The target is a putative transcriptional regulator from Cyanobacteriota.

Target sequence: MPQESDKRLTPADLRQRTGLTQVHFAISIGKSPSTITKWEARSSLPRGTPSEIKRMCEAYKCTLDELIEAFEGIDIEPE

Starting nanobody, numbered sequentially along its chain: QVQLQESGGGLVQPGGSLRLSCAASGRTDDAYRMSWFRQAPGKEREFVAVAYITTGITFYADSVQGRFTVSRDDAKNTVYLQMNSLKPEDTAVYYCAIRVRYGSGRYYTYWGQGTQVTVSA

Nothing here is measured: all structures and outcomes are computed predictions.

Q: The binder's Ser35 grazes target Glu4, and its Thr109 grazes Glu4 and Ile76. Is S35Y with T109I favourable or unfavourable for binding?

A: Unfavourable, by prediction, so the starting design stays the running best. No reliable pose emerges; added bulk at either position may be responsible.

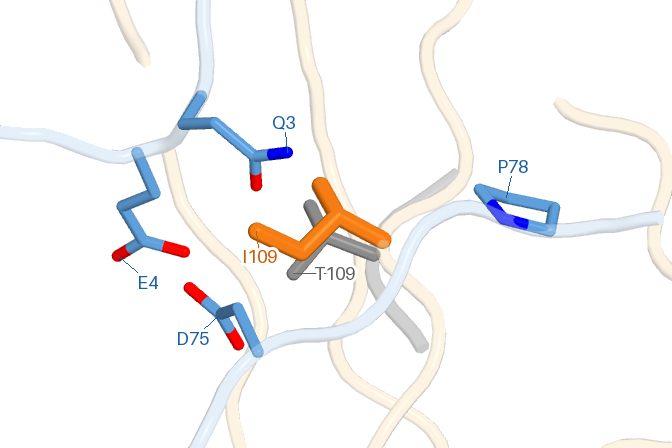
T109I laid onto the earlier pose, with the old side chain gray, the new one orange, and target Gln3, Glu4, Asp75 and Pro78 blue. Here and below, any dashes link polar atoms that lie close in one sampled model; a bond that most other predictions lack is treated as absent in the text.

Q: Up, down or flat: how does S35N, at the same serine beside target Glu4, affect predicted binding?

A: Flat. The asparagine hydrogen-bonds to target Asp6 without evident benefit and is not kept.

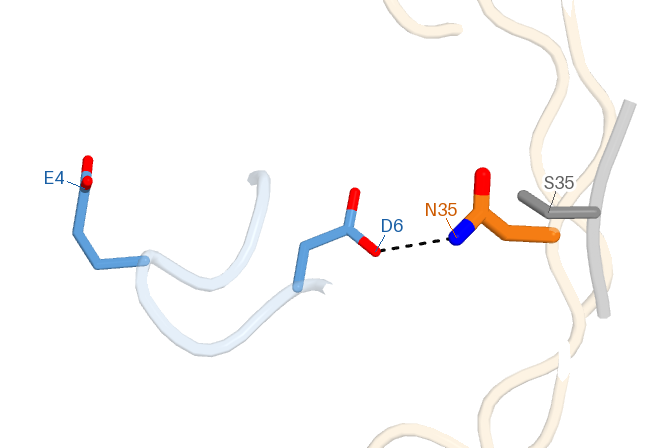
S35N with target Glu4 and Asp6.

Q: Binder Thr55 meets target Cys62 and hydrogen-bonds to Glu66, while binder Tyr108 rests on Glu77 and Pro78. The binder's Arg106 and Thr109 touch little. Do T55Q, R106Y, Y108E and T109R weaken or strengthen the association?

A: They weaken it in the model, leave the pose uncertain and are dropped. One possible cause is putting a glutamate beside the target's acidic tail.

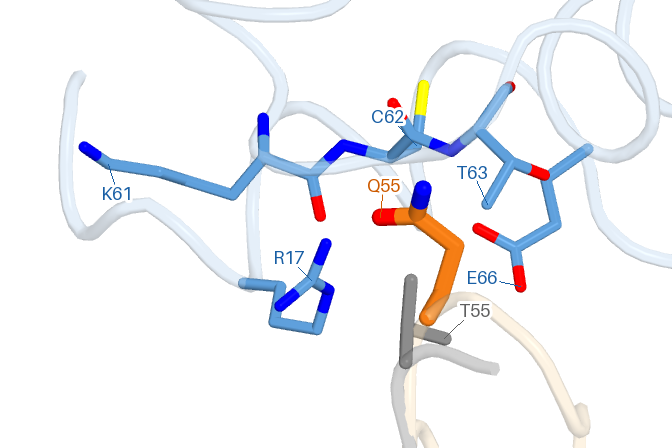
T55Q laid onto the earlier pose, near target Arg17, Cys62 and Glu66.

Q: Binder Arg101 forms a salt bridge with target Asp65. Is R101E bad news for binding?

A: No, the prediction is neutral, and arginine stays. The glutamate sits near a like charge, but new contacts from binder Ile53, Thr54 and Ile57 may compensate.

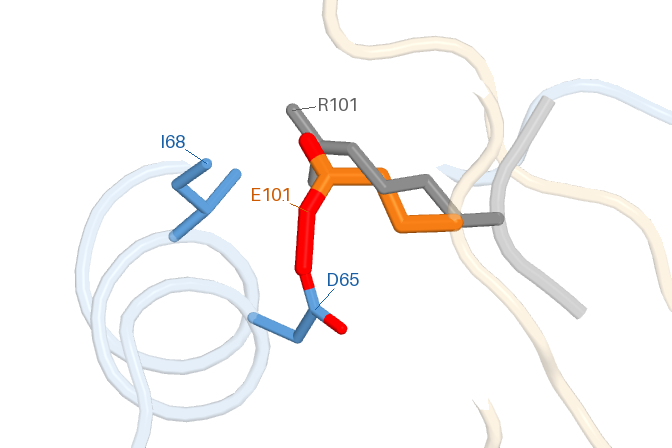
R101E with target Asp65 and Ile68.

Q: Binder Tyr107 leans on target Ile74, while binder Tyr110 has no regular partner. Do Y107H and Y110V make a stronger or weaker binder than the running best?

A: Weaker, as computed, so neither is kept. With no dependable pose, poorer packing against Ile74 is only a guess.

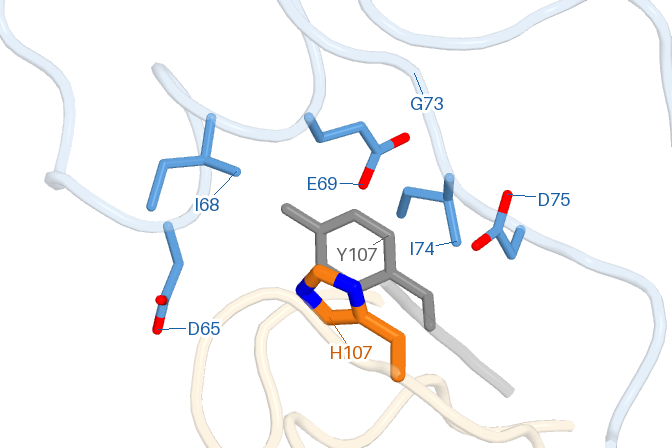
Y107H with target Asp65, Ile68 and Ile74.

Q: Tyr32, in the binder's CDR1, lies against target Glu69 and hydrogen-bonds to it. Is Y32L favourable or unfavourable?

A: Favourable, by prediction, and it becomes the running best. Leucine gives up the hydrogen bond but spans target Asp65, Glu66 and Glu69, while binder Arg99 gains a salt bridge to Asp6. Broader contact along this helix may explain the gain.

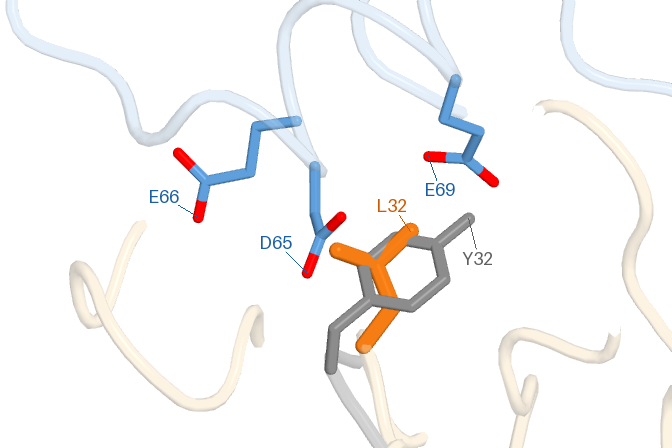
Y32L with target Asp65, Glu66 and Glu69.

Q: Binder Arg33 forms salt bridges with target Asp6 and Glu69 and hydrogen-bonds to the Lys7 backbone. Does R33Y send predicted binding up, down or nowhere?

A: Far down, with no credible pose, so arginine stays. A neutral ring cannot replace those salt bridges, which probably explains the loss.

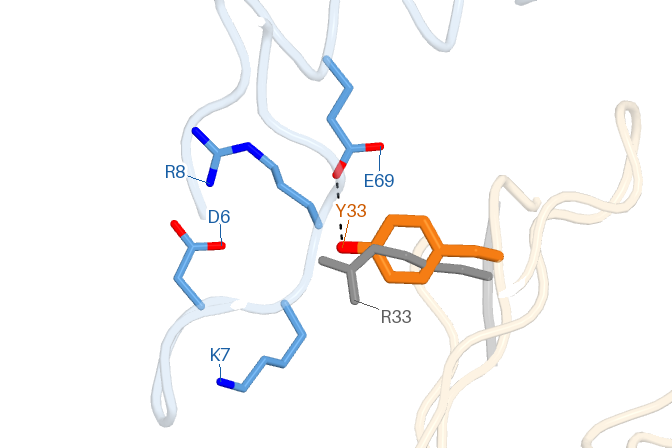
R33Y with target Asp6, Lys7, Arg8 and Glu69.

Q: On the binder, Leu32 covers the target's Asp65–Glu69 stretch, Thr55 hydrogen-bonds to target Glu66, Phe59 lies on target Lys7, Leu9 and Asp13, and Tyr102 meets target Ile76. Do L32Y, T55V, F59Y and Y102G weaken or strengthen the association?

A: They strengthen it greatly in the model, and all four carry forward. The pose shifts. Val55 nestles among target Leu9, Leu14, Arg17, Cys62 and Glu66, its backbone hydrogen-bonding to Arg17 and Glu66. Tyr59 adds a hydrogen bond to target Asp13, Tyr32 regains one to Glu69, and Gly102 has no lasting contact. Valine plausibly suits this partly hydrophobic pocket better than threonine, though no replacement can take sole credit.

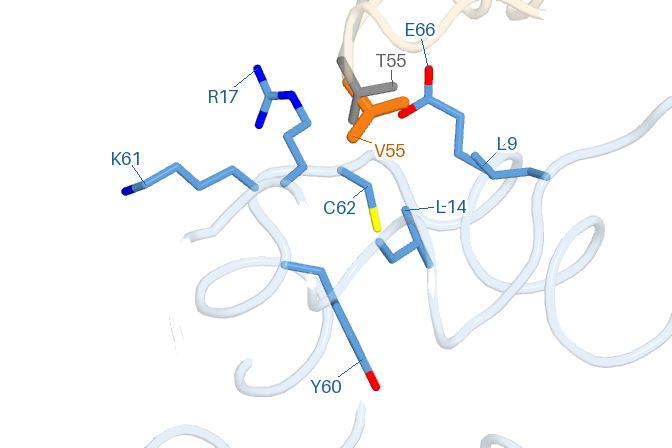
T55V, with the old binder laid onto the new pose, among target Leu9, Leu14, Arg17, Cys62 and Glu66.

Q: Binder Val55 occupies that pocket, with Thr54 beside it on target Thr63 and Glu66. Binder Tyr108 touches target Glu77, and binder Gly103 is unengaged. Are T54I, V55T, G103R and Y108P bad news?

A: Yes, predicted binding suffers badly, and they are discarded. No trustworthy pose results; a polar group in the pocket or a proline distorting CDR3 could contribute.

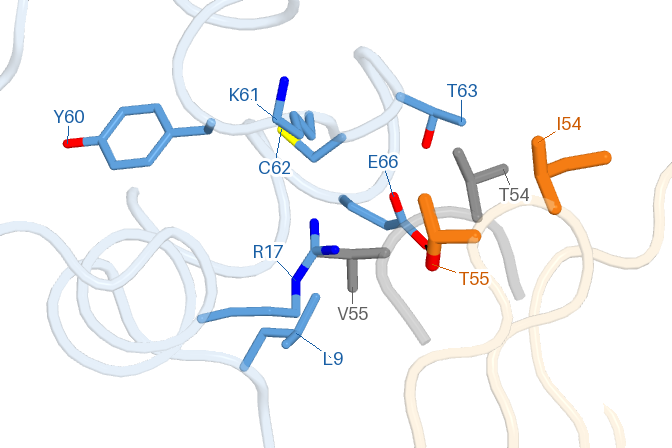
V55T and T54I with target Leu9, Cys62, Thr63 and Glu66.

Q: Binder Asp30 brushes target Asp65, the binder's Thr54 and Val55 hold the pocket region, and its Tyr59 hydrogen-bonds to target Asp13. Is a variant with D30G, T54V, V55T and Y59F stronger or weaker than the running best?

A: Far weaker, as computed, and it is dropped. Thr55 hydrogen-bonds to target Glu66 but loses Leu9 and Leu14, and Phe59 loses the bond to Asp13. This supports a role for Val55 and Tyr59 without isolating either.

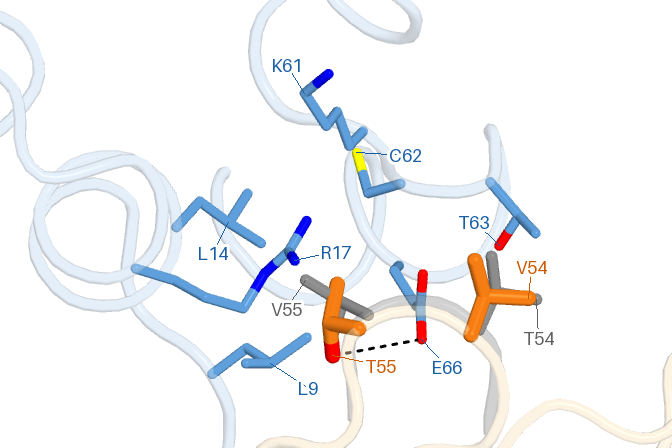
V55T and T54V with target Leu9, Leu14, Thr63 and Glu66.

Q: The backbone of binder Ile53 hydrogen-bonds to target Glu66, and binder Thr109 skims Ile76 and Glu79. Is I53L with T109G favourable or unfavourable?

A: Favourable, by prediction, giving a new running best. Both positions keep their contacts, while binder Tyr107 gains target Ile76 and binder Tyr32 loses its hydrogen bond to Glu69. These changes do not clearly explain the gain.

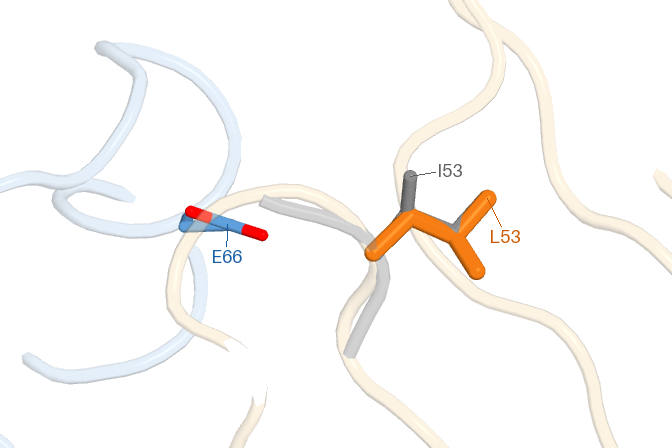
I53L with target Glu66.

Q: Binder Gly103 has no consistent contact with the target. Up, down or flat: what does G103R do to predicted binding?

A: Flat, so glycine stays. Arginine finds no partner either, suggesting it was not the main problem when combined earlier with T54I, V55T and Y108P.

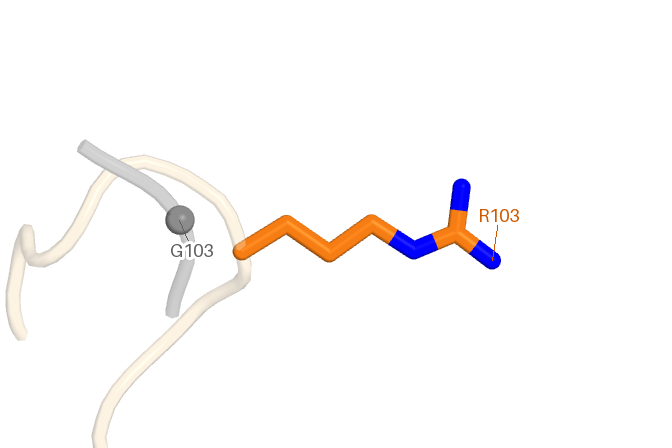
G103R, with no target residue close enough to draw.

Q: Binder Val50 only just reaches target Lys7. Does V50T weaken or strengthen the association?

A: Neither, in the model, and it is not kept. The similarly sized threonine makes no persistent contact.

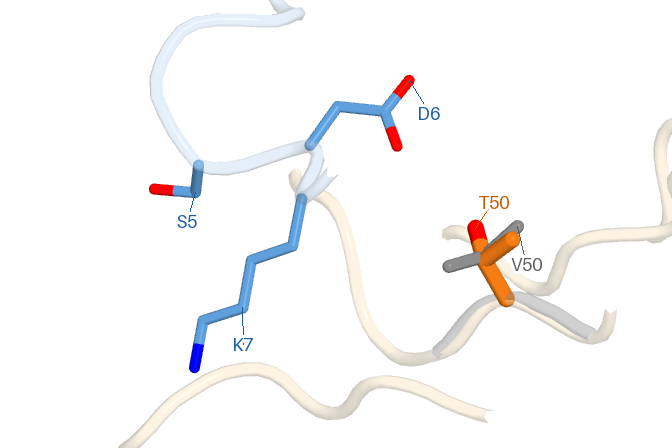
V50T with target Ser5, Asp6 and Lys7.

Q: Binder Asp30 and Val50 lightly touch target Asp65 and Lys7, respectively. Is D30N with V50T bad news?

A: No, the prediction is neutral, and the running best stands. Asn30 still brushes Asp65, and Thr50 now hydrogen-bonds to target Asp6, perhaps merely replacing a bond to water.

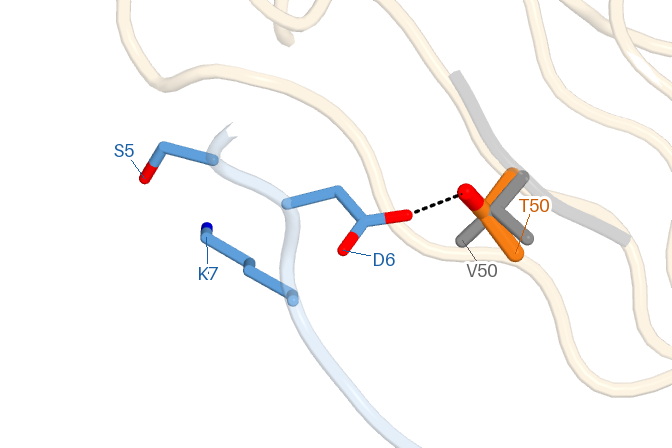
V50T beside target Ser5, Asp6 and Lys7.

Q: Binder Tyr32 covers target Asp65, Glu69 and Ile74, and binder Tyr52 hydrogen-bonds to Glu69 and the Leu9 backbone. The binder's Thr54 meets target Cys62, Thr63 and Glu66, and its Tyr107 engages Asp65, Ile74, Ile76 and Glu77. Do Y32W, Y52T, T54N and Y107H make it stronger or weaker?

A: Far weaker, as computed, and none is kept. The pose is unresolved, possibly because three well-connected tyrosines change at once.

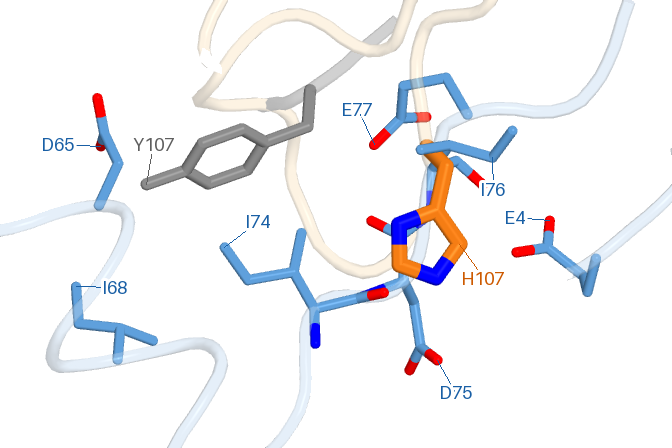
Y107H laid onto the earlier pose, near target Asp65, Ile74, Ile76 and Glu77.

Q: Binder Arg33 and Tyr52 both hold target Glu69, by a salt bridge and a hydrogen bond respectively. Is R33F with Y52I favourable or unfavourable?

A: Strongly unfavourable, by prediction, and both are dropped. There is no convincing pose, probably because neither new side chain can supply those polar bonds.

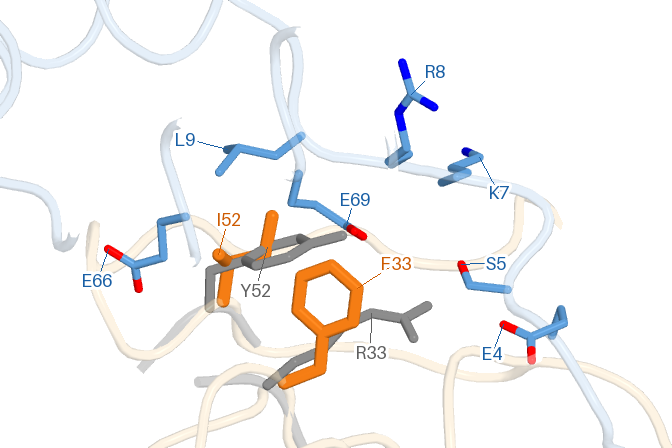
Y52I and R33F laid onto the earlier pose, near target Leu9, Glu66 and Glu69.

Q: Binder Tyr32 and Tyr107 share target Asp65 and Ile74, while binder Thr54 and Val55 share Cys62 and Glu66. Is predicted binding up, down or flat with Y32L, T54V, V55T and Y107R?

A: Far down, without a clear pose, so the running best stands. Y32L helped in an earlier background, whereas every variant containing V55T has fared badly. That makes V55T a suspect, alongside the loss of Tyr107's ring.

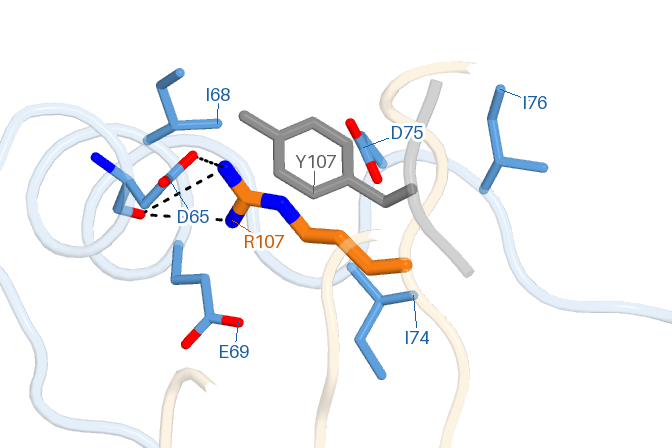
Y107R with target Asp65, Ile74 and Ile76.

Q: Binder Tyr52 bridges target Leu9, Glu66 and Glu69, and binder Gly109 skims Ile76 and Glu79. Do Y52G and G109L weaken or strengthen the association?

A: They weaken it greatly in the model and are discarded. The binder cannot be placed reliably; removing the ring probably leaves a gap, though the leucine may also interfere.

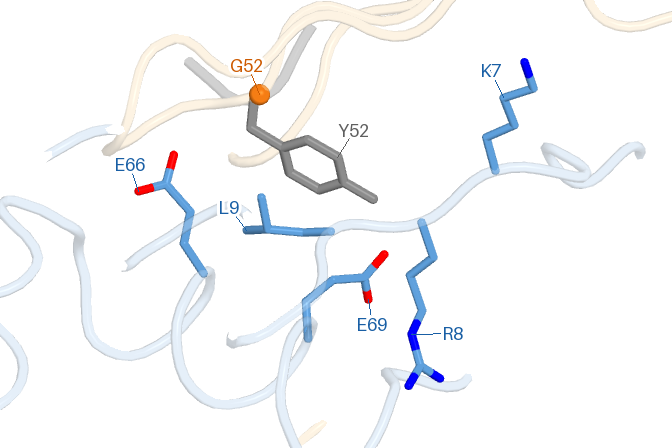
Y52G laid onto the earlier pose, near target Leu9, Glu66 and Glu69.

Q: Binder Tyr32 and Tyr52 touch target Glu69, while binder Val55 and Tyr59 touch Leu9 and its surroundings. Are Y32F, Y52R, V55Y and Y59G bad news?

A: Yes, predicted binding suffers severely, and none carries forward. No firm pose emerges. Tyrosine may overfill the pocket just as two rings against target Leu9 disappear.

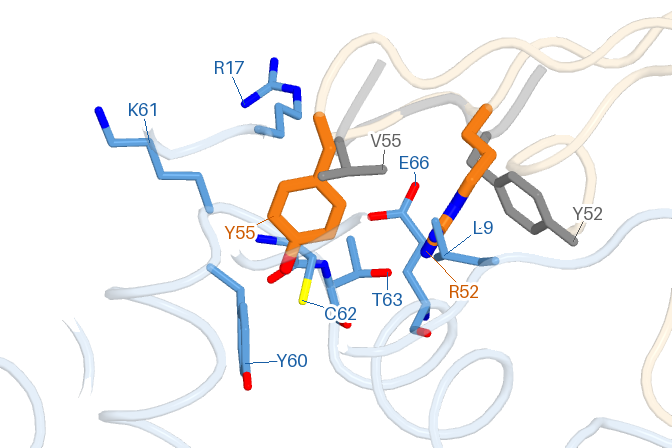
Y52R and V55Y laid onto the earlier pose, near target Leu9, Arg17, Cys62 and Glu66.

The overall best design carries I53L, T55V, F59Y, Y102G and T109G, and is predicted to bind far better than the start, with a confidently modelled interface.

Final sequence: QVQLQESGGGLVQPGGSLRLSCAASGRTDDAYRMSWFRQAPGKEREFVAVAYLTVGITYYADSVQGRFTVSRDDAKNTVYLQMNSLKPEDTAVYYCAIRVRGGSGRYYGYWGQGTQVTVSA

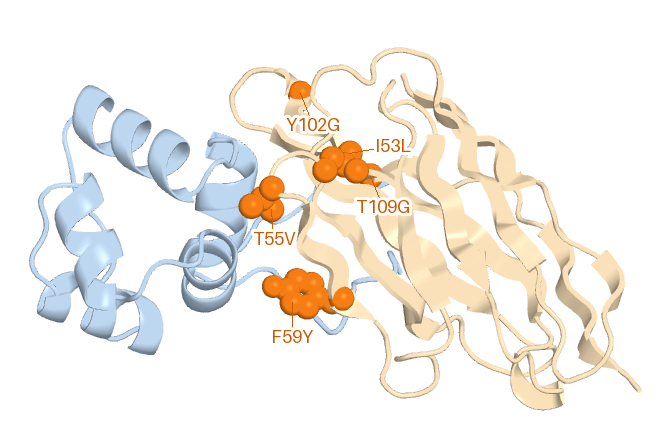
The final complex, with the target pale blue, the binder pale orange and side chains that differ from the start as orange spheres.

The predictions favour a binder anchored by CDR2. Its position 55 suits a small hydrophobic side chain against target Leu9, Leu14 and Cys62, while the backbone of binder residues 53 to 55 hydrogen-bonds to Glu66. Tyrosines at binder positions 52 and 59 combine packing on target Leu9 with hydrogen bonds to Glu69 and Asp13, respectively. Binder Arg33 supplies a positive charge for Glu69, and binder Tyr107 covers target Asp65, Ile74 and Ile76. Position 32 accommodates leucine or tyrosine, depending on the background.

The predictions argue against an aromatic replacement for Arg33. Less certainly, since these changes came in groups, they disfavour polar or bulky residues at 55 and losing the tyrosines at 52, 59 or 107. Extra hydrogen bonds to target Asp6 from binder positions 35 or 50 bring no computed benefit.